The starting design was a 124-residue nanobody modelled against a winged helix-turn-helix domain-containing protein from Streptomyces umbrinus. All structures and binding changes described here were computed, not measured.

Target: MGQGRAAVLQALEDGGTTSEAARRAGVTSATVSEHVRILREAGLTASVRDRNTMLHVPTPLGLSLLTANRSGEVRRRGTESEEAVVC

Starting design: QVQLVESGGSLVQPGGSLRLSCAASGRTSSIKAMGWFRQAPGKEREFVAAILLSDGVTNYADSAKGRFTLSRDNTKNTVYLQMNSLKPDDTAVYYCAALELPLASGGDKLYDYWGQGTQVTVSS

Numbering runs sequentially along each chain, not by an antibody scheme. The binder's CDR2 lay along target residues Thr59 to Ser64, while framework Phe37 and Phe47 covered target Ala42. CDR3 packed against target Ile38, Ala42, Leu44, Leu65 and Asn69, and its backbone hydrogen-bonded to target Arg5.

## Mutant 1: position 57

Methionine in place of Val57 was evaluated, and the resulting binder was predicted to be looser than the starting design. This CDR2 valine had packed against target Pro60 and Ser64. The mutant could not be placed reliably, so a poor fit of the longer side chain is only an inference. Valine stayed.

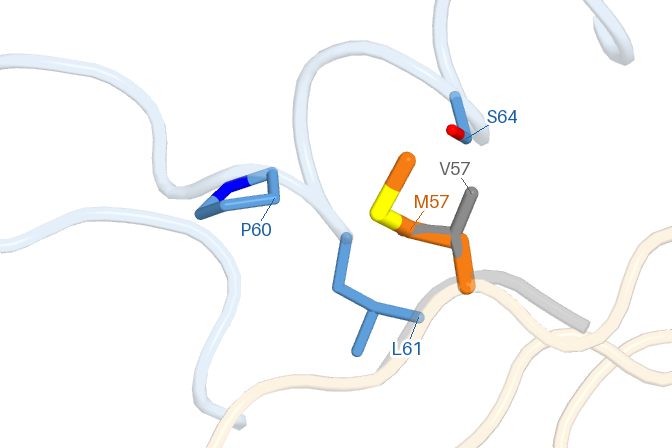
Methionine (orange) in place of Val57 (gray), overlaid on the earlier pose, with target Pro60, Leu61 and Ser64 (blue). Throughout, dashed lines are the polar contacts of just the one model drawn; a bond that most other predictions lack is treated as absent in the text.

## Mutant 2: position 32

With glutamine in place of Lys32, predicted binding went up. The CDR1 lysine had made no consistent contact, whereas glutamine grazed target Leu65 and Ala68. Binder Leu52 also gained packing on target Leu65, and binder Asp108 formed a salt bridge with target Arg37. Glutamine may suit this nonpolar patch better than lysine does, and it was carried forward.

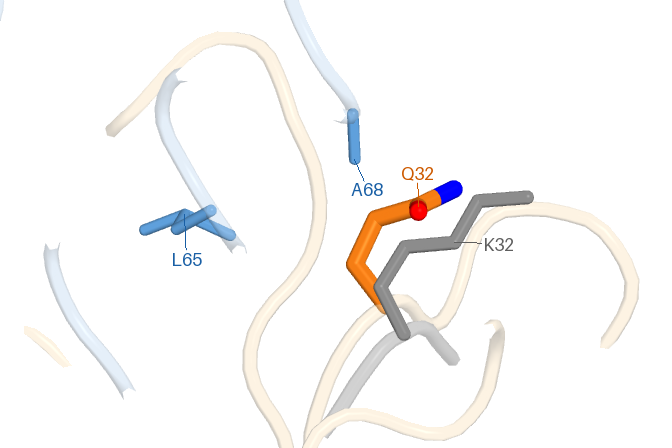
Glutamine in place of Lys32, with target Leu65 and Ala68.

## Mutant 3: position 51

In terms of predicted binding, leucine in place of Ile51 was neither a gain nor a loss. Both isomers only brushed target Leu61 from CDR2, so their branching probably mattered little. Isoleucine stayed.

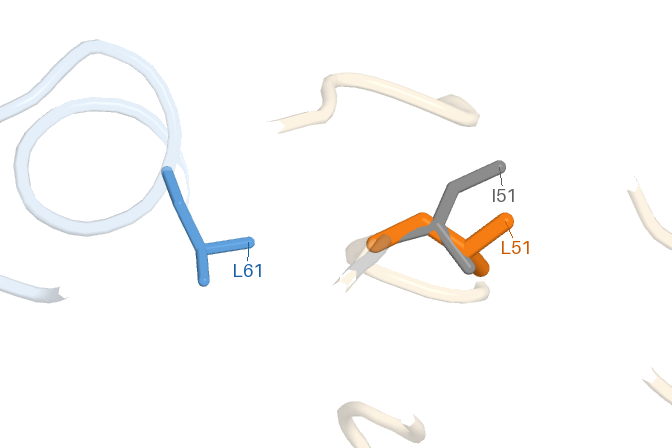
Leucine in place of Ile51, with target Leu61.

## Mutant 4: position 52

Aspartate in place of Leu52 gave a tighter predicted binder than the best design so far. The CDR2 leucine had packed on target Ser64 and Leu65. Aspartate kept the serine contact and added a hydrogen bond, suggesting that a short acceptor suits this hydroxyl. Binder Ala33 and Leu101 gained packing on target Leu65 and Ala68, respectively, while the Leu103 backbone bonded to target Asn69. Aspartate was kept.

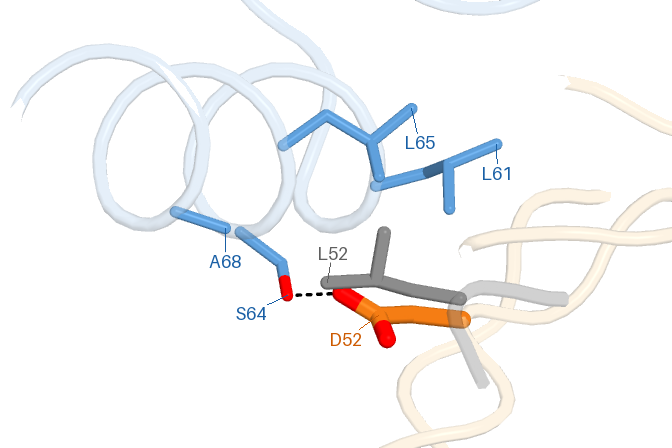
Aspartate in place of Leu52, with target Leu61, Ser64, Leu65 and Ala68.

## Mutant 5: position 52

When tyrosine was put in place of Asp52, predicted binding went down. The ring packed on target Ser64 and Leu65 but did not reproduce aspartate's hydrogen bond. Binder Asp55 and Val57 also lost their contacts with that serine, suggesting that the bulk disturbed its neighbours. Aspartate stayed.

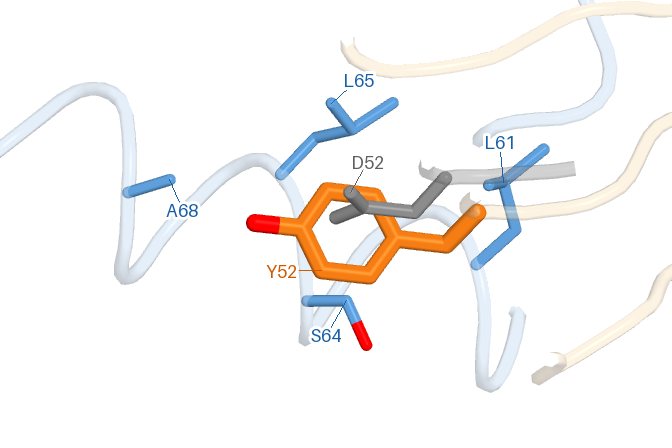
Tyrosine in place of Asp52, with target Leu61, Ser64, Leu65 and Ala68.

## Mutant 6: position 101

For predicted binding, tyrosine in place of Leu101 was a step backward. The CDR3 leucine had packed on target Ala68 and Asn69, while tyrosine lay against Leu65 and Asn69. Binder Ala33 and Leu99 lost target Leu65, and the Leu103 backbone lost its bond to target Asn69. The rigid ring may have shifted the loop, and leucine was retained.

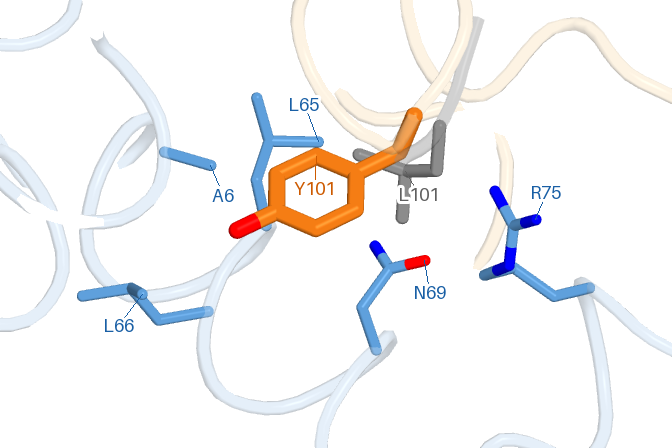
Tyrosine in place of Leu101, with the old binder overlaid on the new pose, and target Ala6, Leu65, Leu66, Asn69 and Arg75.

## Mutant 7: position 33

Valine in place of Ala33 gave a binder predicted to be about as tight as the best design so far. The larger CDR1 side chain kept alanine's contact with target Leu65 and reached Leu61 too. However, binder Leu103 lost its hold on target Asn69, so gains and losses may have cancelled. Alanine stayed.

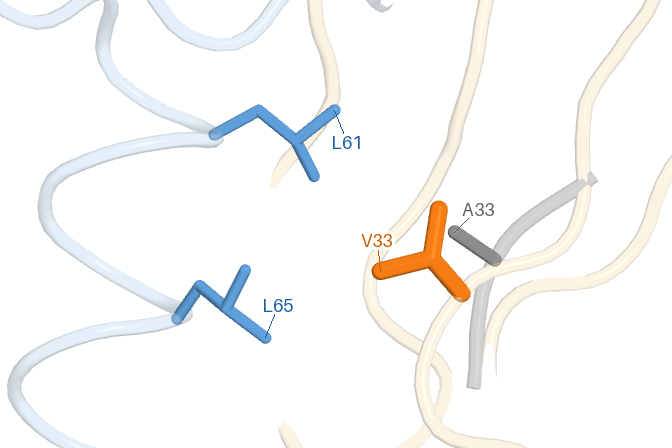
Valine in place of Ala33, with target Leu61 and Leu65.

## Mutant 8: position 103

With isoleucine in place of Leu103, predicted binding rose. This CDR3 residue kept its packing and backbone hydrogen bond with target Asn69, and now also packed on target Arg5. Binder Leu110 gained target Leu39, although Leu99 lost target Leu65. Branching nearer the backbone may fit better between the two target helices. Isoleucine was carried forward.

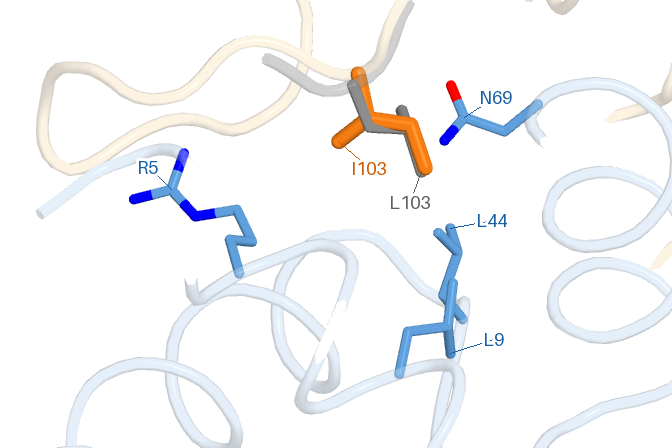
Isoleucine in place of Leu103, with target Arg5, Leu9, Leu44 and Asn69.

## Mutant 9: position 101

Methionine in place of Leu101 was neither an advance nor a setback for predicted binding. It traded leucine's contact with target Ala68 for Leu65 and kept Asn69. Unlike with tyrosine, the binder's backbone bond to target Asn69 survived, perhaps because a flexible nonpolar chain is easier to accommodate. Leucine stayed.

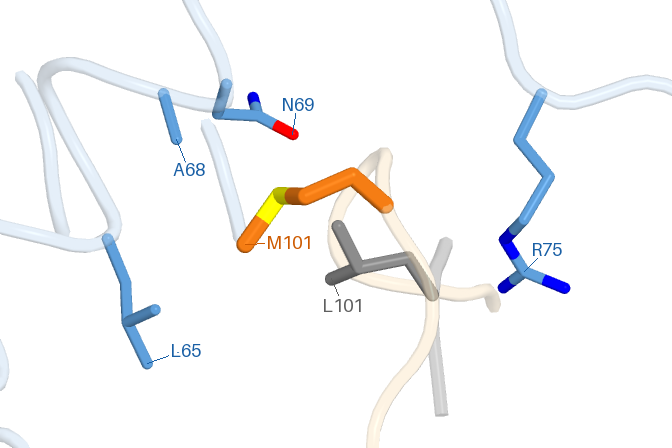
Methionine in place of Leu101, with target Leu65, Ala68, Asn69 and Arg75.

## Mutant 10: position 104

Lysine in place of Ala104 produced a tighter predicted binder than the best design so far. Both residues bonded to target Arg5 through the CDR3 backbone, and lysine formed no salt bridge. Neighbouring binder Ser105 gained hydrogen bonds to Arg5, so the benefit may have come indirectly through loop shape. Lysine was kept.

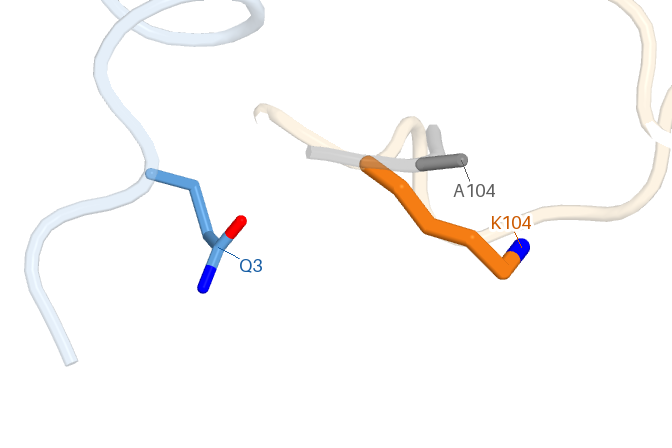
Lysine in place of Ala104, with the old binder overlaid on the new pose, and target Gln3.

## Mutant 11: position 107

When tyrosine was introduced in place of Gly107, predicted binding fell sharply. Glycine's backbone hydrogen bond to target Arg5 gave way to a glancing contact. Binder Ile103 also lost its packing on Arg5, as did Leu110 on target Leu39. This stretch of CDR3 probably could not hold its shape around a large ring. Glycine stayed.

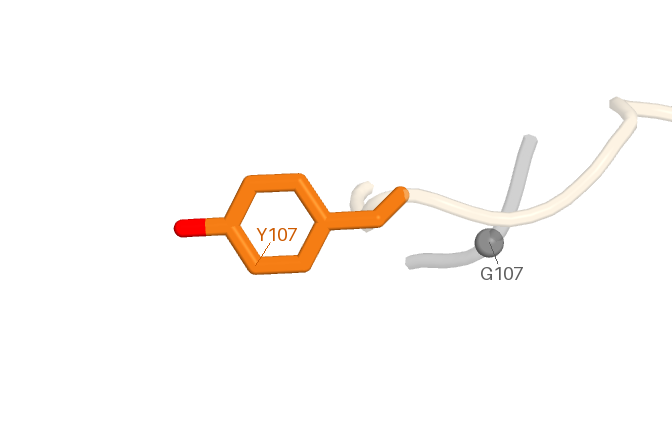
Tyrosine in place of Gly107, with no target residue near enough to draw.

## Mutant 12: position 108

In predicted binding, serine in place of Asp108 made little difference. Both CDR3 residues only skimmed target Ile38. The earlier salt bridge to target Arg37 was already absent, which may explain why the charge was dispensable. Aspartate stayed.

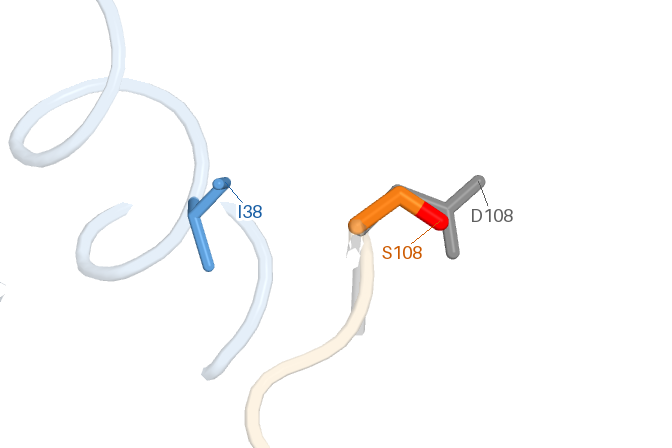
Serine in place of Asp108, with target Ile38.

## Mutant 13: position 57

Aspartate in place of Val57 gave a far looser predicted binder than the best design so far. It still touched target Ser64 but lost valine's packing on Pro60. A carboxylate is a poor partner for a proline ring and may also have repelled binder Asp52 and Asp55. Together with the methionine result, this suggested a compact nonpolar site. Valine was retained.

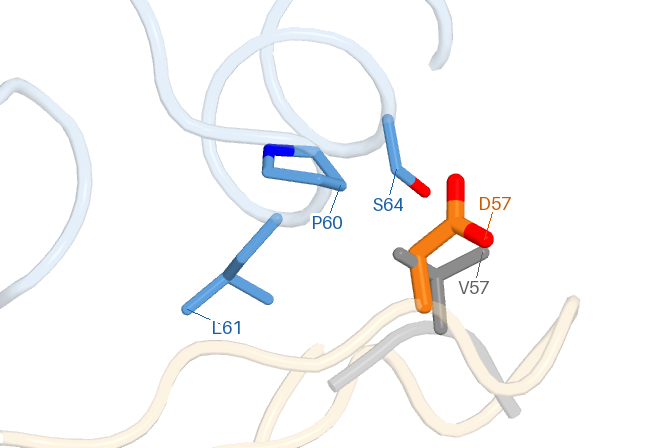
Aspartate in place of Val57, with target Pro60, Leu61 and Ser64.

## Mutant 14: position 107

With serine in place of Gly107, predicted binding stayed about flat. Serine preserved the backbone hydrogen bond to target Arg5 that tyrosine had lost, although binder Gly106 and Leu110 lost their Arg5 contacts. The position apparently tolerated a small side chain. Glycine stayed.

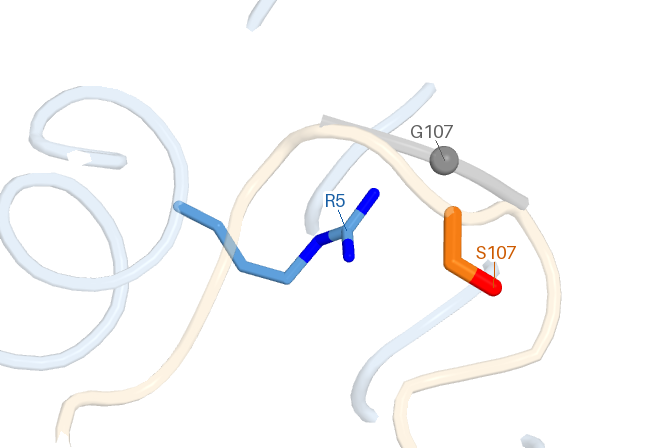
Serine in place of Gly107, with target Arg5.

## Mutant 15: position 30

Asparagine in place of Ser30 was neither better nor worse for predicted binding. Neither CDR1 residue engaged the target consistently, which fits a position outside the interface. Serine stayed.

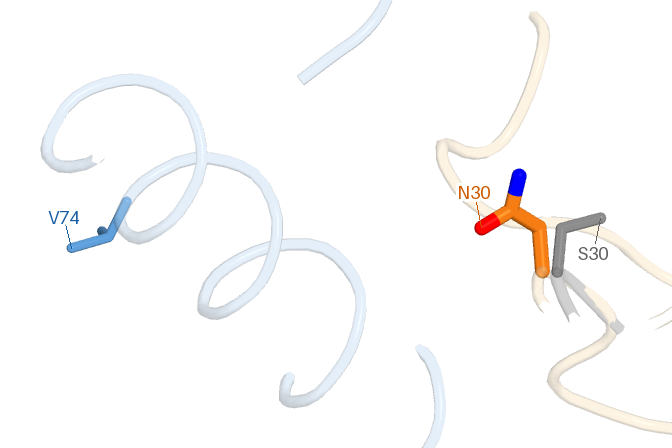
Asparagine in place of Ser30, with target Val74.

## Mutant 16: position 58

Proline in place of Thr58 yielded a much looser predicted binder than the best design so far. Threonine's light contact with target Pro60 and Leu61 disappeared, binder Val57 lost target Ser64, and binder Asp52 lost target Leu65. Proline restricts the backbone and lacks an amide hydrogen, so it probably distorted this part of CDR2. Threonine stayed.

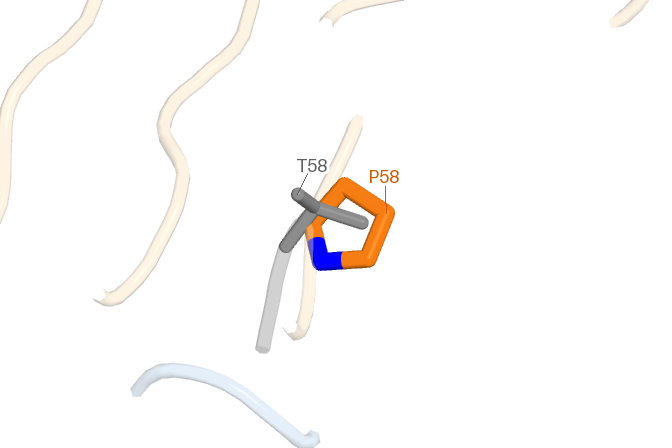
Proline in place of Thr58, with no target residue near enough to draw.

## Mutant 17: position 32

When glutamate was put in place of Gln32, predicted binding held level. Glutamine had by now settled against target Leu65 and Ala68, and the similarly shaped glutamate did the same. Shape therefore seemed to matter more than neutrality. Glutamine stayed.

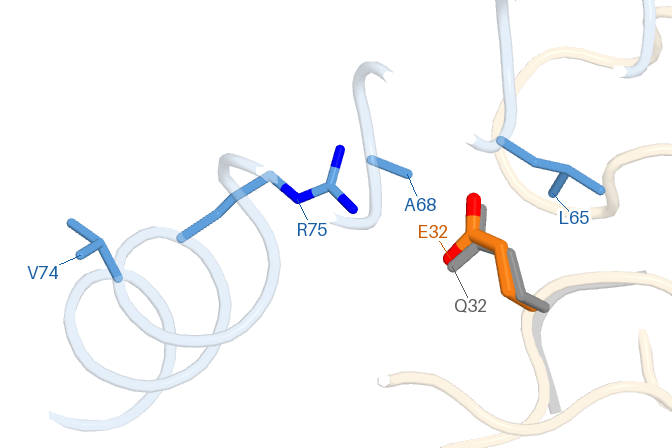
Glutamate in place of Gln32, with target Leu65, Ala68, Val74 and Arg75.

## Mutant 18: position 101

In terms of predicted binding, lysine in place of Leu101 was a large step backward. Leucine had packed on target Ala68 and Asn69, but the mutant's position was too uncertain to assign contacts. Since similarly long methionine was tolerated, the positive charge was the likelier cause. Leucine stayed.

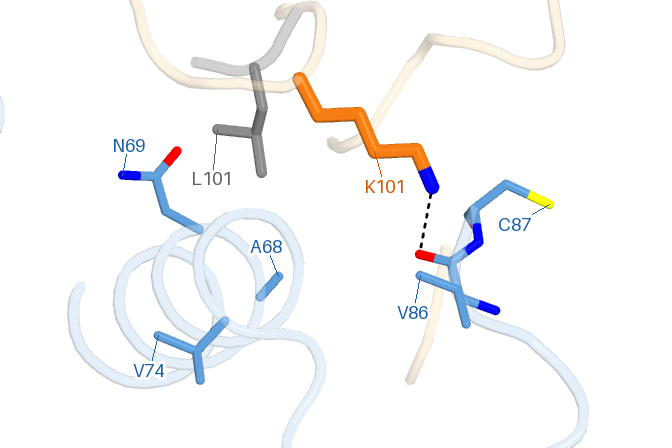
Lysine in place of Leu101, with target Ala68, Asn69, Val74, Val86 and Cys87.

## The final design

The best design overall was mutant 10, carrying Gln32, Asp52, Ile103 and Lys104. It was predicted to bind far better than the start, with a confidently modelled interface.

Final design: QVQLVESGGSLVQPGGSLRLSCAASGRTSSIQAMGWFRQAPGKEREFVAAIDLSDGVTNYADSAKGRFTLSRDNTKNTVYLQMNSLKPDDTAVYYCAALELPIKSGGDKLYDYWGQGTQVTVSS

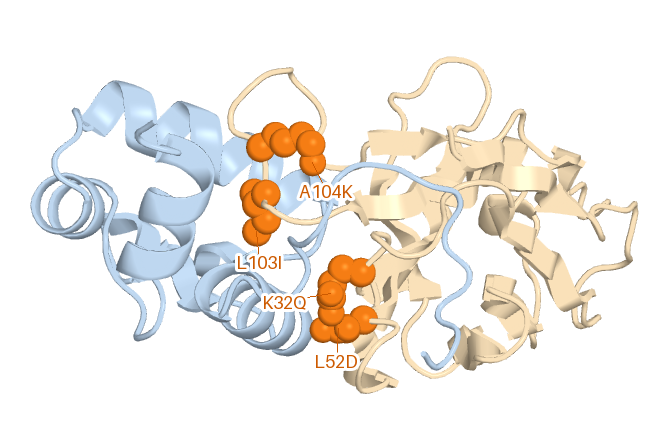
The final complex, with the target pale blue, the binder pale orange and the mutated side chains as orange spheres.

Around target Pro60 and Ser64, the predictions favored compact, nonpolar valine at binder position 57 and a short hydrogen-bond acceptor at 52, alongside Asp55. Along target Leu65, Ala68 and Asn69, they favored glutamine or glutamate at 32, a small nonpolar residue at 33, and leucine or methionine at 101. Near target Arg5, they favored isoleucine at 103, lysine over alanine at 104 and a small residue at 107, with the CDR3 backbone supplying hydrogen bonds. Binder Phe37, Phe47, Asn59, Leu110 and Tyr111 held the region around target Ala42 and Gly43 but were never varied.

The predictions argued against tyrosine at binder positions 52, 101 and 107, methionine or aspartate at 57, proline at 58, and lysine at 32 or 101.